# Substitutions in an antibody Fv designed against CcmA

The starting design is an antibody Fv that sits against the β-strands of the cell shape determination protein CcmA from Roseobacteraceae, using all three heavy-chain CDRs plus CDR-L1 and CDR-L3. All structures and outcomes here are computed predictions, not laboratory measurements.

Target sequence: MADYKTSSSPSAPSQTERKRSTFADDLRIEGNITCEGILEFGGQLTGDLTADAVVLTPTARVKGSVRARQLTIEGKLEGDVTAMHVSIKTGARVMASVAYDRLDIASGAQVEGAYSRVDAGKFKL

Starting design: VH: EVQLVQSGAEVKKPGASVKVSCKASGYTFTDYHMHWVRQAPGQGLEWIGYIMTEDGVTTYARKFQGRVTMTADTSTSTVYMELSSLRSEDTAVYYCARLKHLPRWSFAYWGQGTLVTVSS VL: DVQVTQSPSSLSASVGDRVTITCRSSQSLEDEDFPSSLSWYLHKPGKAPQLLIYEVSNRASGVPDRFSGSGSGTDFTLTISSLQPEDFATYYCQQYYRMTLTFGQGTKVEIK

Co-folded model of the target and the binder:
Amino acid sequence: MADYKTSSSPSAPSQTERKRSTFADDLRIEGNITCEGILEFGGQLTGDLTADAVVLTPTARVKGSVRARQLTIEGKLEGDVTAMHVSIKTGARVMASVAYDRLDIASGAQVEGAYSRVDAGKFKL
Amino acid sequence: EVQLVQSGAEVKKPGASVKVSCKASGYTFTDYHMHWVRQAPGQGLEWIGYIMTEDGVTTYARKFQGRVTMTADTSTSTVYMELSSLRSEDTAVYYCARLKHLPRWSFAYWGQGTLVTVSS
Amino acid sequence: DVQVTQSPSSLSASVGDRVTITCRSSQSLEDEDFPSSLSWYLHKPGKAPQLLIYEVSNRASGVPDRFSGSGSGTDFTLTISSLQPEDFATYYCQQYYRMTLTFGQGTKVEIK
């Protein structure tokens, strides 16, 4: 039994273009993903995601915690979210405790759980 | 080594409030939620709710909404659970508990328990 | 809310016996998008609960292989293949399903 967390994400990306990591819909991960840039995830994850920007594509099924400056959810998420800008798109299913500064929920999204606004000035990756 | 150390036993009268503390060590406090579970004498375990320790967001079981307040102090790595309007039925051992390594919703780490007795 | 009910509420057994405890949920714990979690705990008076089984069938670290879990849907089982003196305790199942955490009422395993 190991009790660990991957290290924190780096500072917000500079003026240079952010790197993009893309995970296809057949990937299954039990563990944590940390990246500095944009993470496009379409597979199954049991564990945590941390990145500057996260896109859970329509095929994504994530059970765990997601931490990002910007989070777009087109797929399915159960667990919790801490993000500055949360965008929940049509077709998404989100069962989570969500801490956000700005929240957009599209018509046709399914949401359930506690939603609380937090001060953006206190946010750290 | 993960440790959860709770405050000592309390005796309260009906109508009062109680605040139990849980100090965490051996891991990064803000990486994990903290849950509270109780057991009344002769009863089973009953989940109360949890707090997201970094952001202070809480989720409470329906039975306890309106009477329970959880808070977290990141500077001391301590979570507090306050239960108000106490009744004799609230007599129980109260545990803080942390999930096993993400995100399996199973409690691998427990505090030692805090007995709260509510009597006239 | 989803409720879970254990059977039996108590039992008497001897060292070496095979013990089976069931946990039944009021509705299926299966979800089309997310697998549900069911866990088993051992609890002795004066001590904190101890995790035995997580996600239906996985033994927690340090748990002897005489403990096993199985099941799906609404019906789940904890089996102790050969009861040992340290196994006399109360056992709880615990579900997590769609943001809801509940425990069974417990099964007390007593020495015969």
């Amino acid at each position: 039994m190991a009790d660990y967390k991957t290290s924190s994400s780096p500072s917000a990306p500079s003026q240079t273009e952010r790197k993009r990591s893309t995970f296809a819909d057949d990937l299954r991960i039990e563990g944590n993903i940390t990246c500095e840039g944009i993470l496009e995830f379409g597979g199954q994850l049991t564990g945590d995601l941390t990145a500057d920007a996260v896109v859970l594509t329509p095929t994504a099924r994530v059970k765990g915690s997601v931490r990002a400056r910007q989070l777009t959810i087109e797929g399915k998420l159960e667990g919790d979210v801490t993000a500055m800008h949360v965008s929940i798109k049509t077709g998404a299913r989100v069962m989570a405790s969500v801490a956000y500064d700005r929240l957009d929920i599209a018509s046709g999204a399914q949401v359930e759980g506690a939603y609380s606004r937090v001060d953006a000035g206190k946010f750290k990756l | 080594e993960v440790q959860l150390v709770q405050s000592g036993a309390e005796v309260k009268k009906p109508g009062a409030s109680v605040k139990v503390s849980c100090k965490a060590s051996g891991y990064t406090f803000t990486d994990y939620h903290m849950h509270w579970v109780r057991q009344a004498p002769g009863q089973g375990l009953e989940w109360i709710g949890y707090i997201m320790t970094e952001d202070g967001v809480t989720t409470y079981a329906r039975k306890f909404q309106g009477r329970v307040t959880m808070t977290a102090d990141t500077s001391t790595s301590t979570v507090y659970m306050e239960l108000s309007s106490l009744r004799s039925e609230d007599t129980a051992v109260y545990y803080c508990a942390r999930l096993k390594h993400l995100p399996r919703w199973s409690f691998a780490y427990w505090g030692q328990g805090t007995l709260v007795t509510v009597s006239s | 809310d989803v409720q879970v009910t254990q059977s039996p509420s108590s039992l008497s057994a001897s060292v070496g016996d095979r013990v089976t405890i069931t946990c039944r949920s009021s509705q299926s714990l299966e979800d089309e998008d997310f697998p549900s979690s069911l866990s088993w705990y051992l609890h002795k008076p004066g001590k904190a609960p101890q995790l035995l089984i997580y996600e239906v069938s996985n033994r927690a670290s340090g748990v002897p292989d005489r403990f096993s879990g199985s099941g799906s849907g609404t019906d789940f089982t904890l089996t102790i293949s050969s009861l040992q003196p340290e196994d006399f305790a109360t056992y709880y199942c615990q579900q997590y399903y769609r943001m809801t955490l509940t425990f069974g009422q417990g099964t007390k395993v007593e020495i015969k």

Numbering runs sequentially along each chain rather than following an antibody scheme. CDR-H1 and CDR-H2 cover target D80, T82 and S97, while CDR-H3 reaches target E30, T46 and K63. The light chain lies over target E78 and M95, with acidic side chains facing target R93. Each candidate is built on the best design so far, called the parent, and compared with it.

## 1. Heavy M52H + E54D + R104N

Heavy M52 rests against target D80 and S97, while heavy E54 and R104 form salt bridges with target R67 and E30, respectively. The candidate comes out far behind in the prediction and has no reliable pose. Shortening one charged side chain and neutralizing the other could cost both bridges, but the three effects cannot be separated.

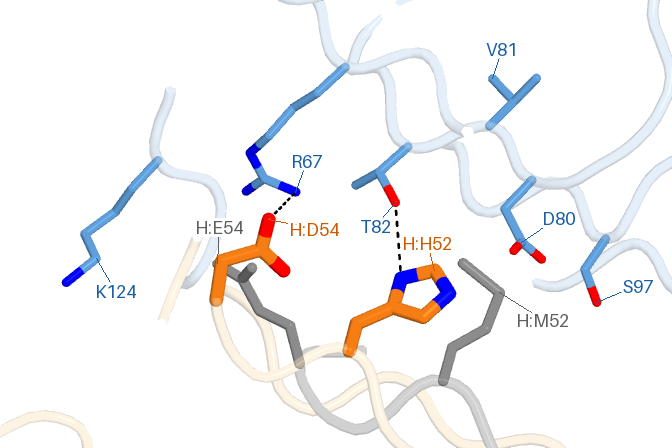
Heavy M52H and E54D near target R67, D80 and S97, with old side chains gray, new ones orange and target residues blue. Dashes in these pictures mark polar contacts in a single prediction; some don't hold up in repeat predictions, and the text doesn't count them.

## 2. Light D33W

In CDR-L1, light D33 touches target K76 and pairs with target R93. Tryptophan puts the design far behind in the prediction. Its placement is uncertain, though a bulky neutral ring is plausibly a poor substitute for a small acid beside these basic residues.

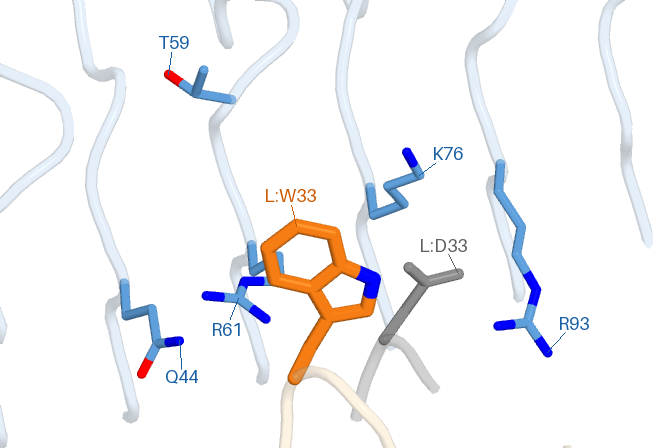
Light D33W laid onto the parent's pose, near target R61, K76 and R93.

## 3. Heavy L102P

Heavy L102, in CDR-H3, only grazes target G47 and D48. The prediction leaves this candidate far behind, without a dependable pose. Proline restricts the backbone and may reshape the loop, but leucine's faint contacts do not explain the result.

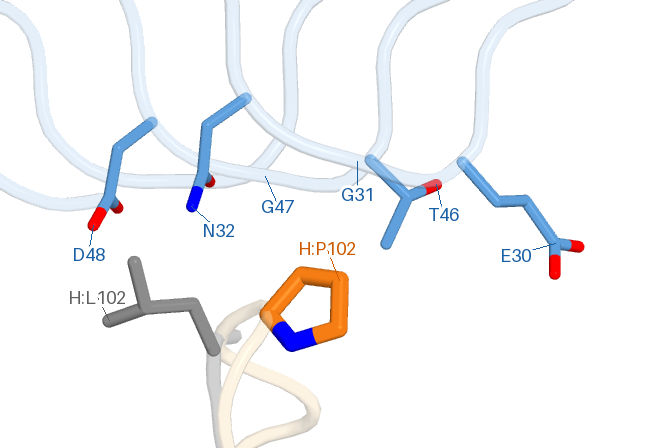
Heavy L102P beside target T46, G47 and D48.

## 4. Light D31S

Light D31 makes another CDR-L1 salt bridge to target R93. With serine here, the design comes out far behind in the prediction and cannot be placed with confidence. Serine is polar but uncharged, so lost attraction to the arginine is a likely cause.

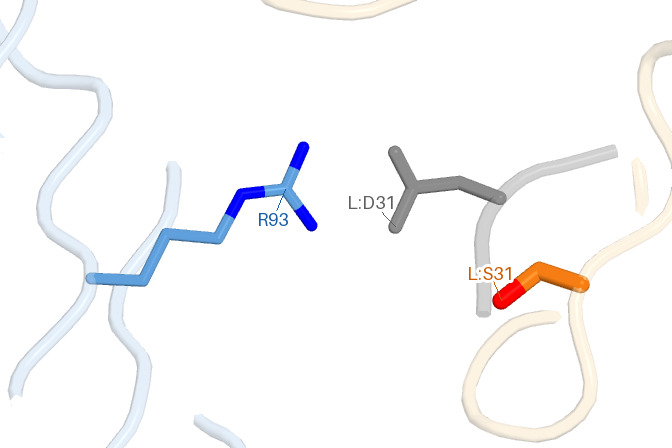
Light D31S overlaid on the parent's pose, with target R93.

## 5. Heavy Y27W

Heavy Y27 lies in CDR-H1 and has no consistent contact with the target. The tryptophan variant falls far behind in the prediction. No trustworthy pose emerges, and the contacts offer no explanation, although a larger ring might disturb the loop's own packing.

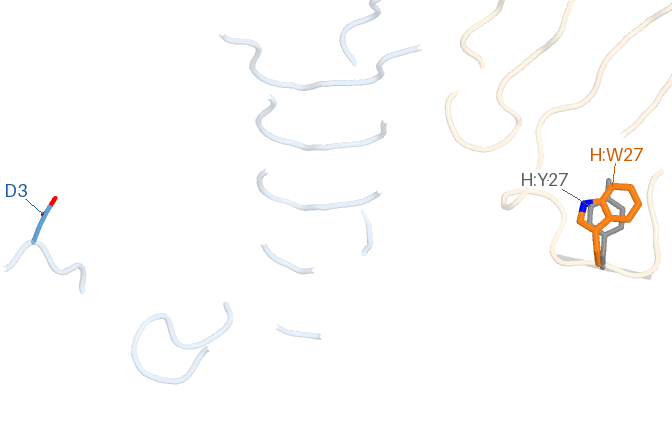
Heavy Y27W with target D3.

## 6. Light D33E

This substitution keeps the charge of light D33, next to target K76 and R93, and adds one methylene. It comes out far behind in the prediction, with the pose unresolved. Charge alone is apparently insufficient, and the reach of the carboxylate probably matters too.

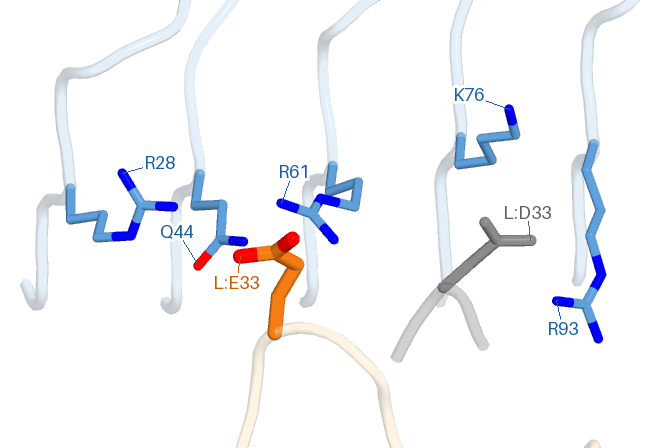
Light D33E laid onto the parent's pose, near target R61, K76 and R93.

## 7. Heavy M52R

In CDR-H2, heavy M52 lays a nonpolar side chain against polar target D80 and S97. Arginine comes out far ahead in the prediction, and this candidate becomes the parent.

Heavy R52 hydrogen-bonds to target T82 and S97 and to the backbone of target V81 and S97. Its guanidinium group likely satisfies oxygen atoms that methionine could only cover. That seems to outweigh the loss of heavy Y50's bond to target S97 and heavy D55's contacts with target T82 and A99.

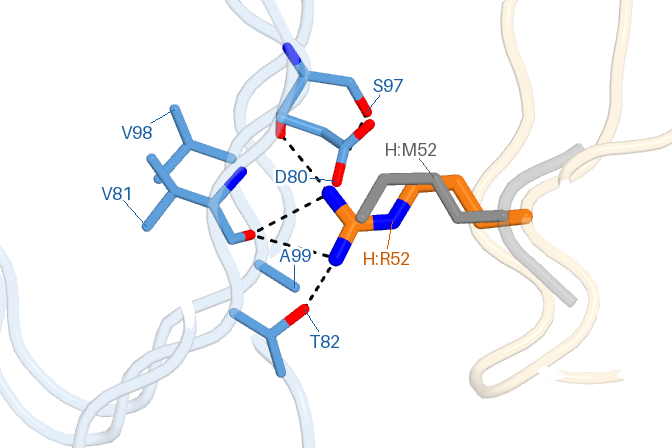
Heavy M52R among target D80, V81, T82 and S97.

## 8. Light L101W

Light L101, in CDR-L3, makes no lasting contact with the target. Tryptophan moves the design ahead in the prediction and is carried forward with heavy R52.

The new ring has no lasting target contact either, but the pose shifts. Salt bridges form between heavy R104 and target D48 and between light E32 and target K76, and heavy W105 meets target K63. Light D31 loses its bridge to target R93. The benefit is presumably indirect, perhaps through packing between the heavy and light domains.

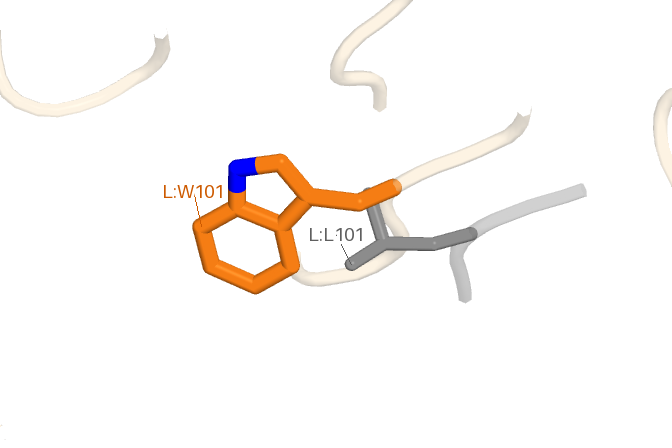
Light L101W, with no target residue close enough to be drawn.

## 9. Heavy R52S + light P35M + light Y96S

Heavy R52 bonds to target V81, T82 and S97, and light P35 brushes target K63. Light Y96 lies against target K63 and E78, hydrogen-bonding to the latter. Together the substitutions land far behind in the prediction, with no convincing pose. The serines are probably too short to keep those contacts, though no single change can be blamed.

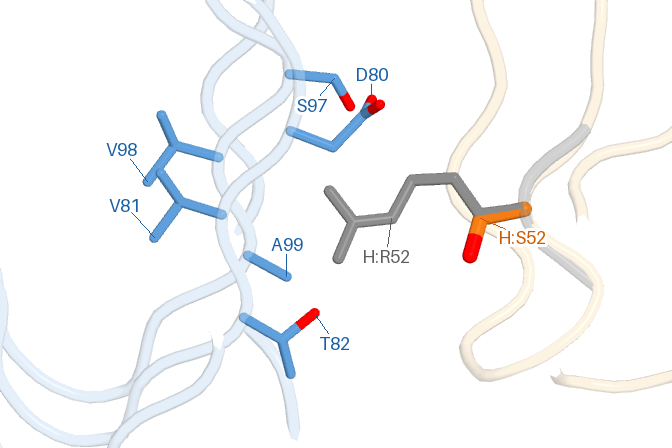
Heavy R52S overlaid on the parent's pose, near target D80, T82 and S97.

## 10. Heavy R52M + H101N + W105F

In the parent, heavy R52 holds its hydrogen-bond network, heavy H101 bonds to target N32, and heavy W105 leans on target K63. This combination comes out far behind in the prediction.

Heavy F105 keeps the lysine contact, but heavy M52 and N101 only skim the target. Heavy Y50 and D55 regain their earlier hydrogen bonds without making up the difference. Candidate 7 suggests that losing the arginine accounts for much of the drop.

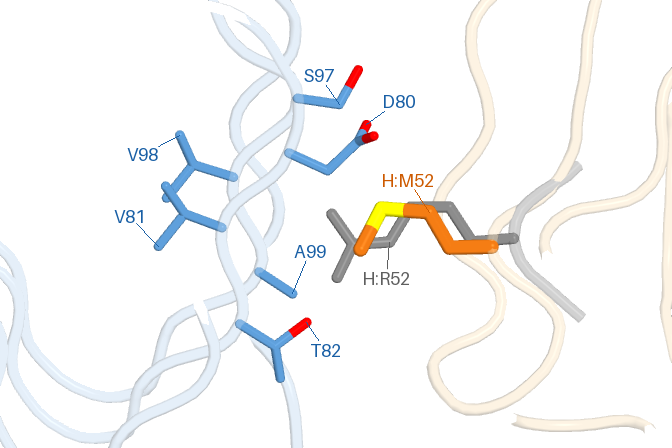
Heavy R52M beside target D80, V81, T82 and S97.

## 11. Light Y96N

In CDR-L3, light Y96 provides packing against target K63 and E78 and a hydrogen bond to that glutamate. Asparagine comes out behind in the prediction. It bonds to target K63 but gives up target E78, and light M99 loses contact with target A96. A small amide apparently cannot replace the ring's reach and surface.

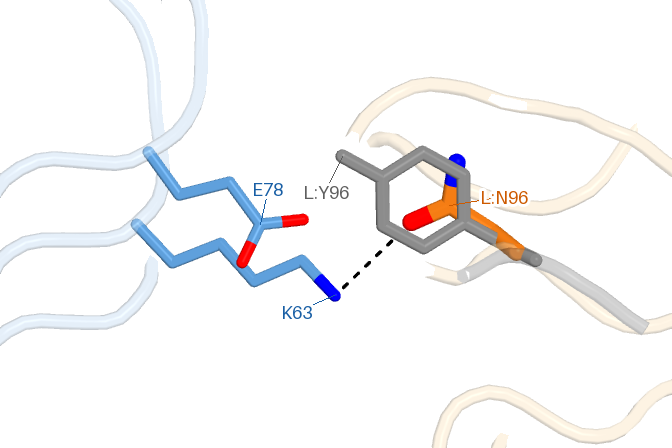
Light Y96N with target K63 and E78.

## 12. Heavy R52F

Here only heavy R52 changes, the residue bonded to target V81, T82 and S97. The prediction puts phenylalanine far behind and yields no reliable pose. Its ring has no hydrogen-bond donors, supporting the idea that this site needs polar partners more than bulk.

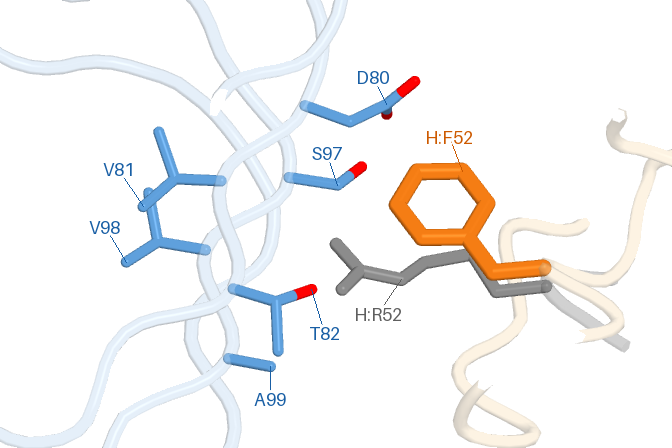
Heavy R52F near target D80, V81, T82 and S97.

## 13. Light D33L

In the current parent, light D33 lies against target R61 in a salt bridge and makes a backbone hydrogen bond with target Q44. Leucine leaves the design behind in the prediction. It touches both residues only lightly, and light E32 loses its bridge to target K76. Removing an acid from this basic patch is the likely cost.

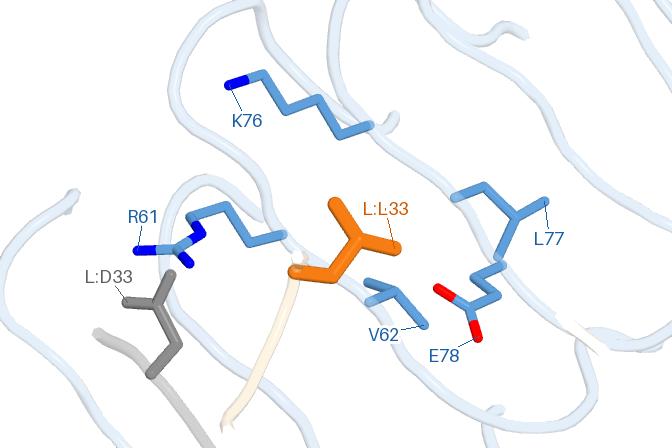
Light D33L, with the parent laid onto the new pose, near target R61, K76 and E78.

## 14. Heavy L102T + light D33L + light R98Q

Heavy L102 now rests on target G31, and light D33 engages target Q44 and R61. Light R98 lies along target M95 and pairs with target E112. The candidate comes out far behind in the prediction.

Heavy T102 just reaches target N32. Light L33 and Q98 retain packing, and the glutamine adds a backbone hydrogen bond with target E78, but neither can form a salt bridge. The drop exceeds that of light D33L alone, suggesting a further cost from one or both other substitutions.

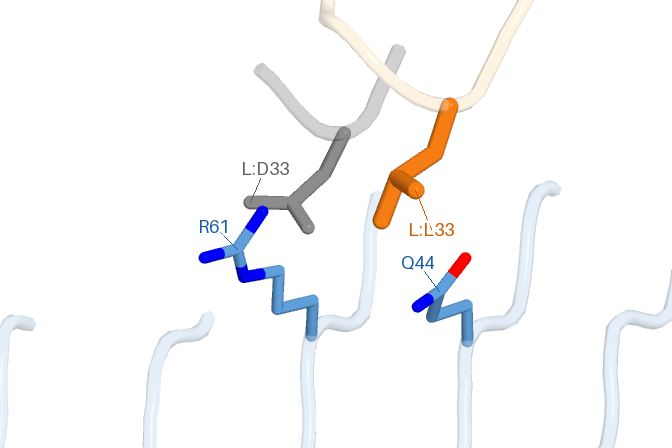
Light D33L beside target Q44 and R61.

## 15. Heavy H33N + L102P + P103G

Heavy H33 touches and hydrogen-bonds to target D80, heavy L102 sits on target G31, and heavy P103 grazes target E30 and T46. This set comes out ahead in the prediction and becomes the parent.

The pose shifts, with heavy N33 still bonded to target D80, heavy P102 against target G47 and D48, and heavy G103 making little contact. Heavy R104 switches its salt bridge from target D48 to E30. Heavy L102P fared badly alone in candidate 3, so context seems to matter. The neighboring glycine may let the loop accommodate proline, but the parent also differs, and no substitution can take sole credit.

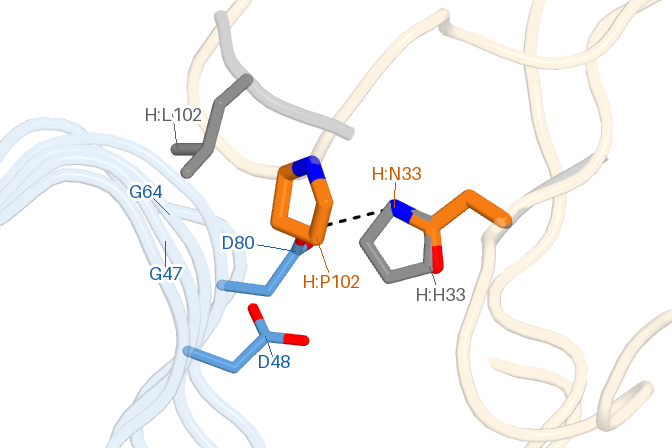
Heavy L102P and H33N, with the previous parent laid onto the new pose, near target G47, D48 and D80.

## What this target wants from a binder

The best design is candidate 15, carrying heavy H33N + M52R + L102P + P103G and light L101W. It comes out far ahead of the start in the prediction, with a confidently modelled interface.

Final design: VH: EVQLVQSGAEVKKPGASVKVSCKASGYTFTDYNMHWVRQAPGQGLEWIGYIRTEDGVTTYARKFQGRVTMTADTSTSTVYMELSSLRSEDTAVYYCARLKHPGRWSFAYWGQGTLVTVSS VL: DVQVTQSPSSLSASVGDRVTITCRSSQSLEDEDFPSSLSWYLHKPGKAPQLLIYEVSNRASGVPDRFSGSGSGTDFTLTISSLQPEDFATYYCQQYYRMTWTFGQGTKVEIK

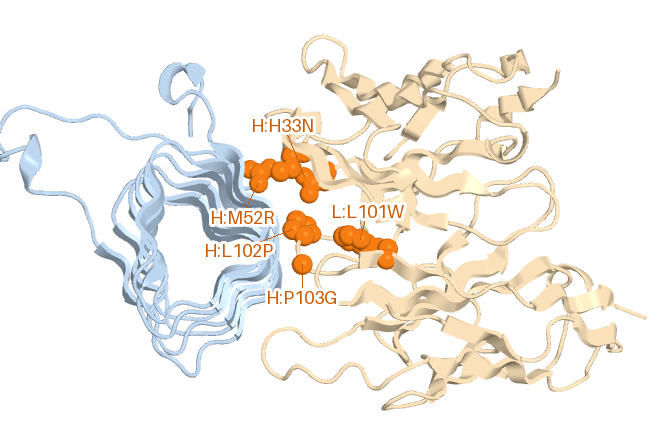
The final complex, with the target pale blue, the binder pale orange and side chains that differ from the start as orange spheres.

The predictions most clearly favor arginine at heavy 52, a long hydrogen-bond donor that reaches target V81, T82 and S97 and, in the final design, pairs with target D80. Polar heavy N33 and Y50 also bond to that aspartate.

Around this site, the favored design matches charges: heavy E54 with target R67, heavy R104 with target E30, light R98 with target E112, and the short acids light D31 and D33 with the basic patch around target R93. Light Y96 supplies a ring and a hydrogen bond at target E78, while hydrophobic light F34 and M99 cover target M95. Tryptophan at light 101 is favored despite lacking steady target contact, and proline at heavy 102 is supported only in the final combination.

For predicted binding, avoid nonpolar replacements at heavy 52, a longer or hydrophobic side chain at light 33, and trading the light Y96 ring for a small amide. Light D31S and heavy Y27W are also strongly disfavored, at least in the starting design.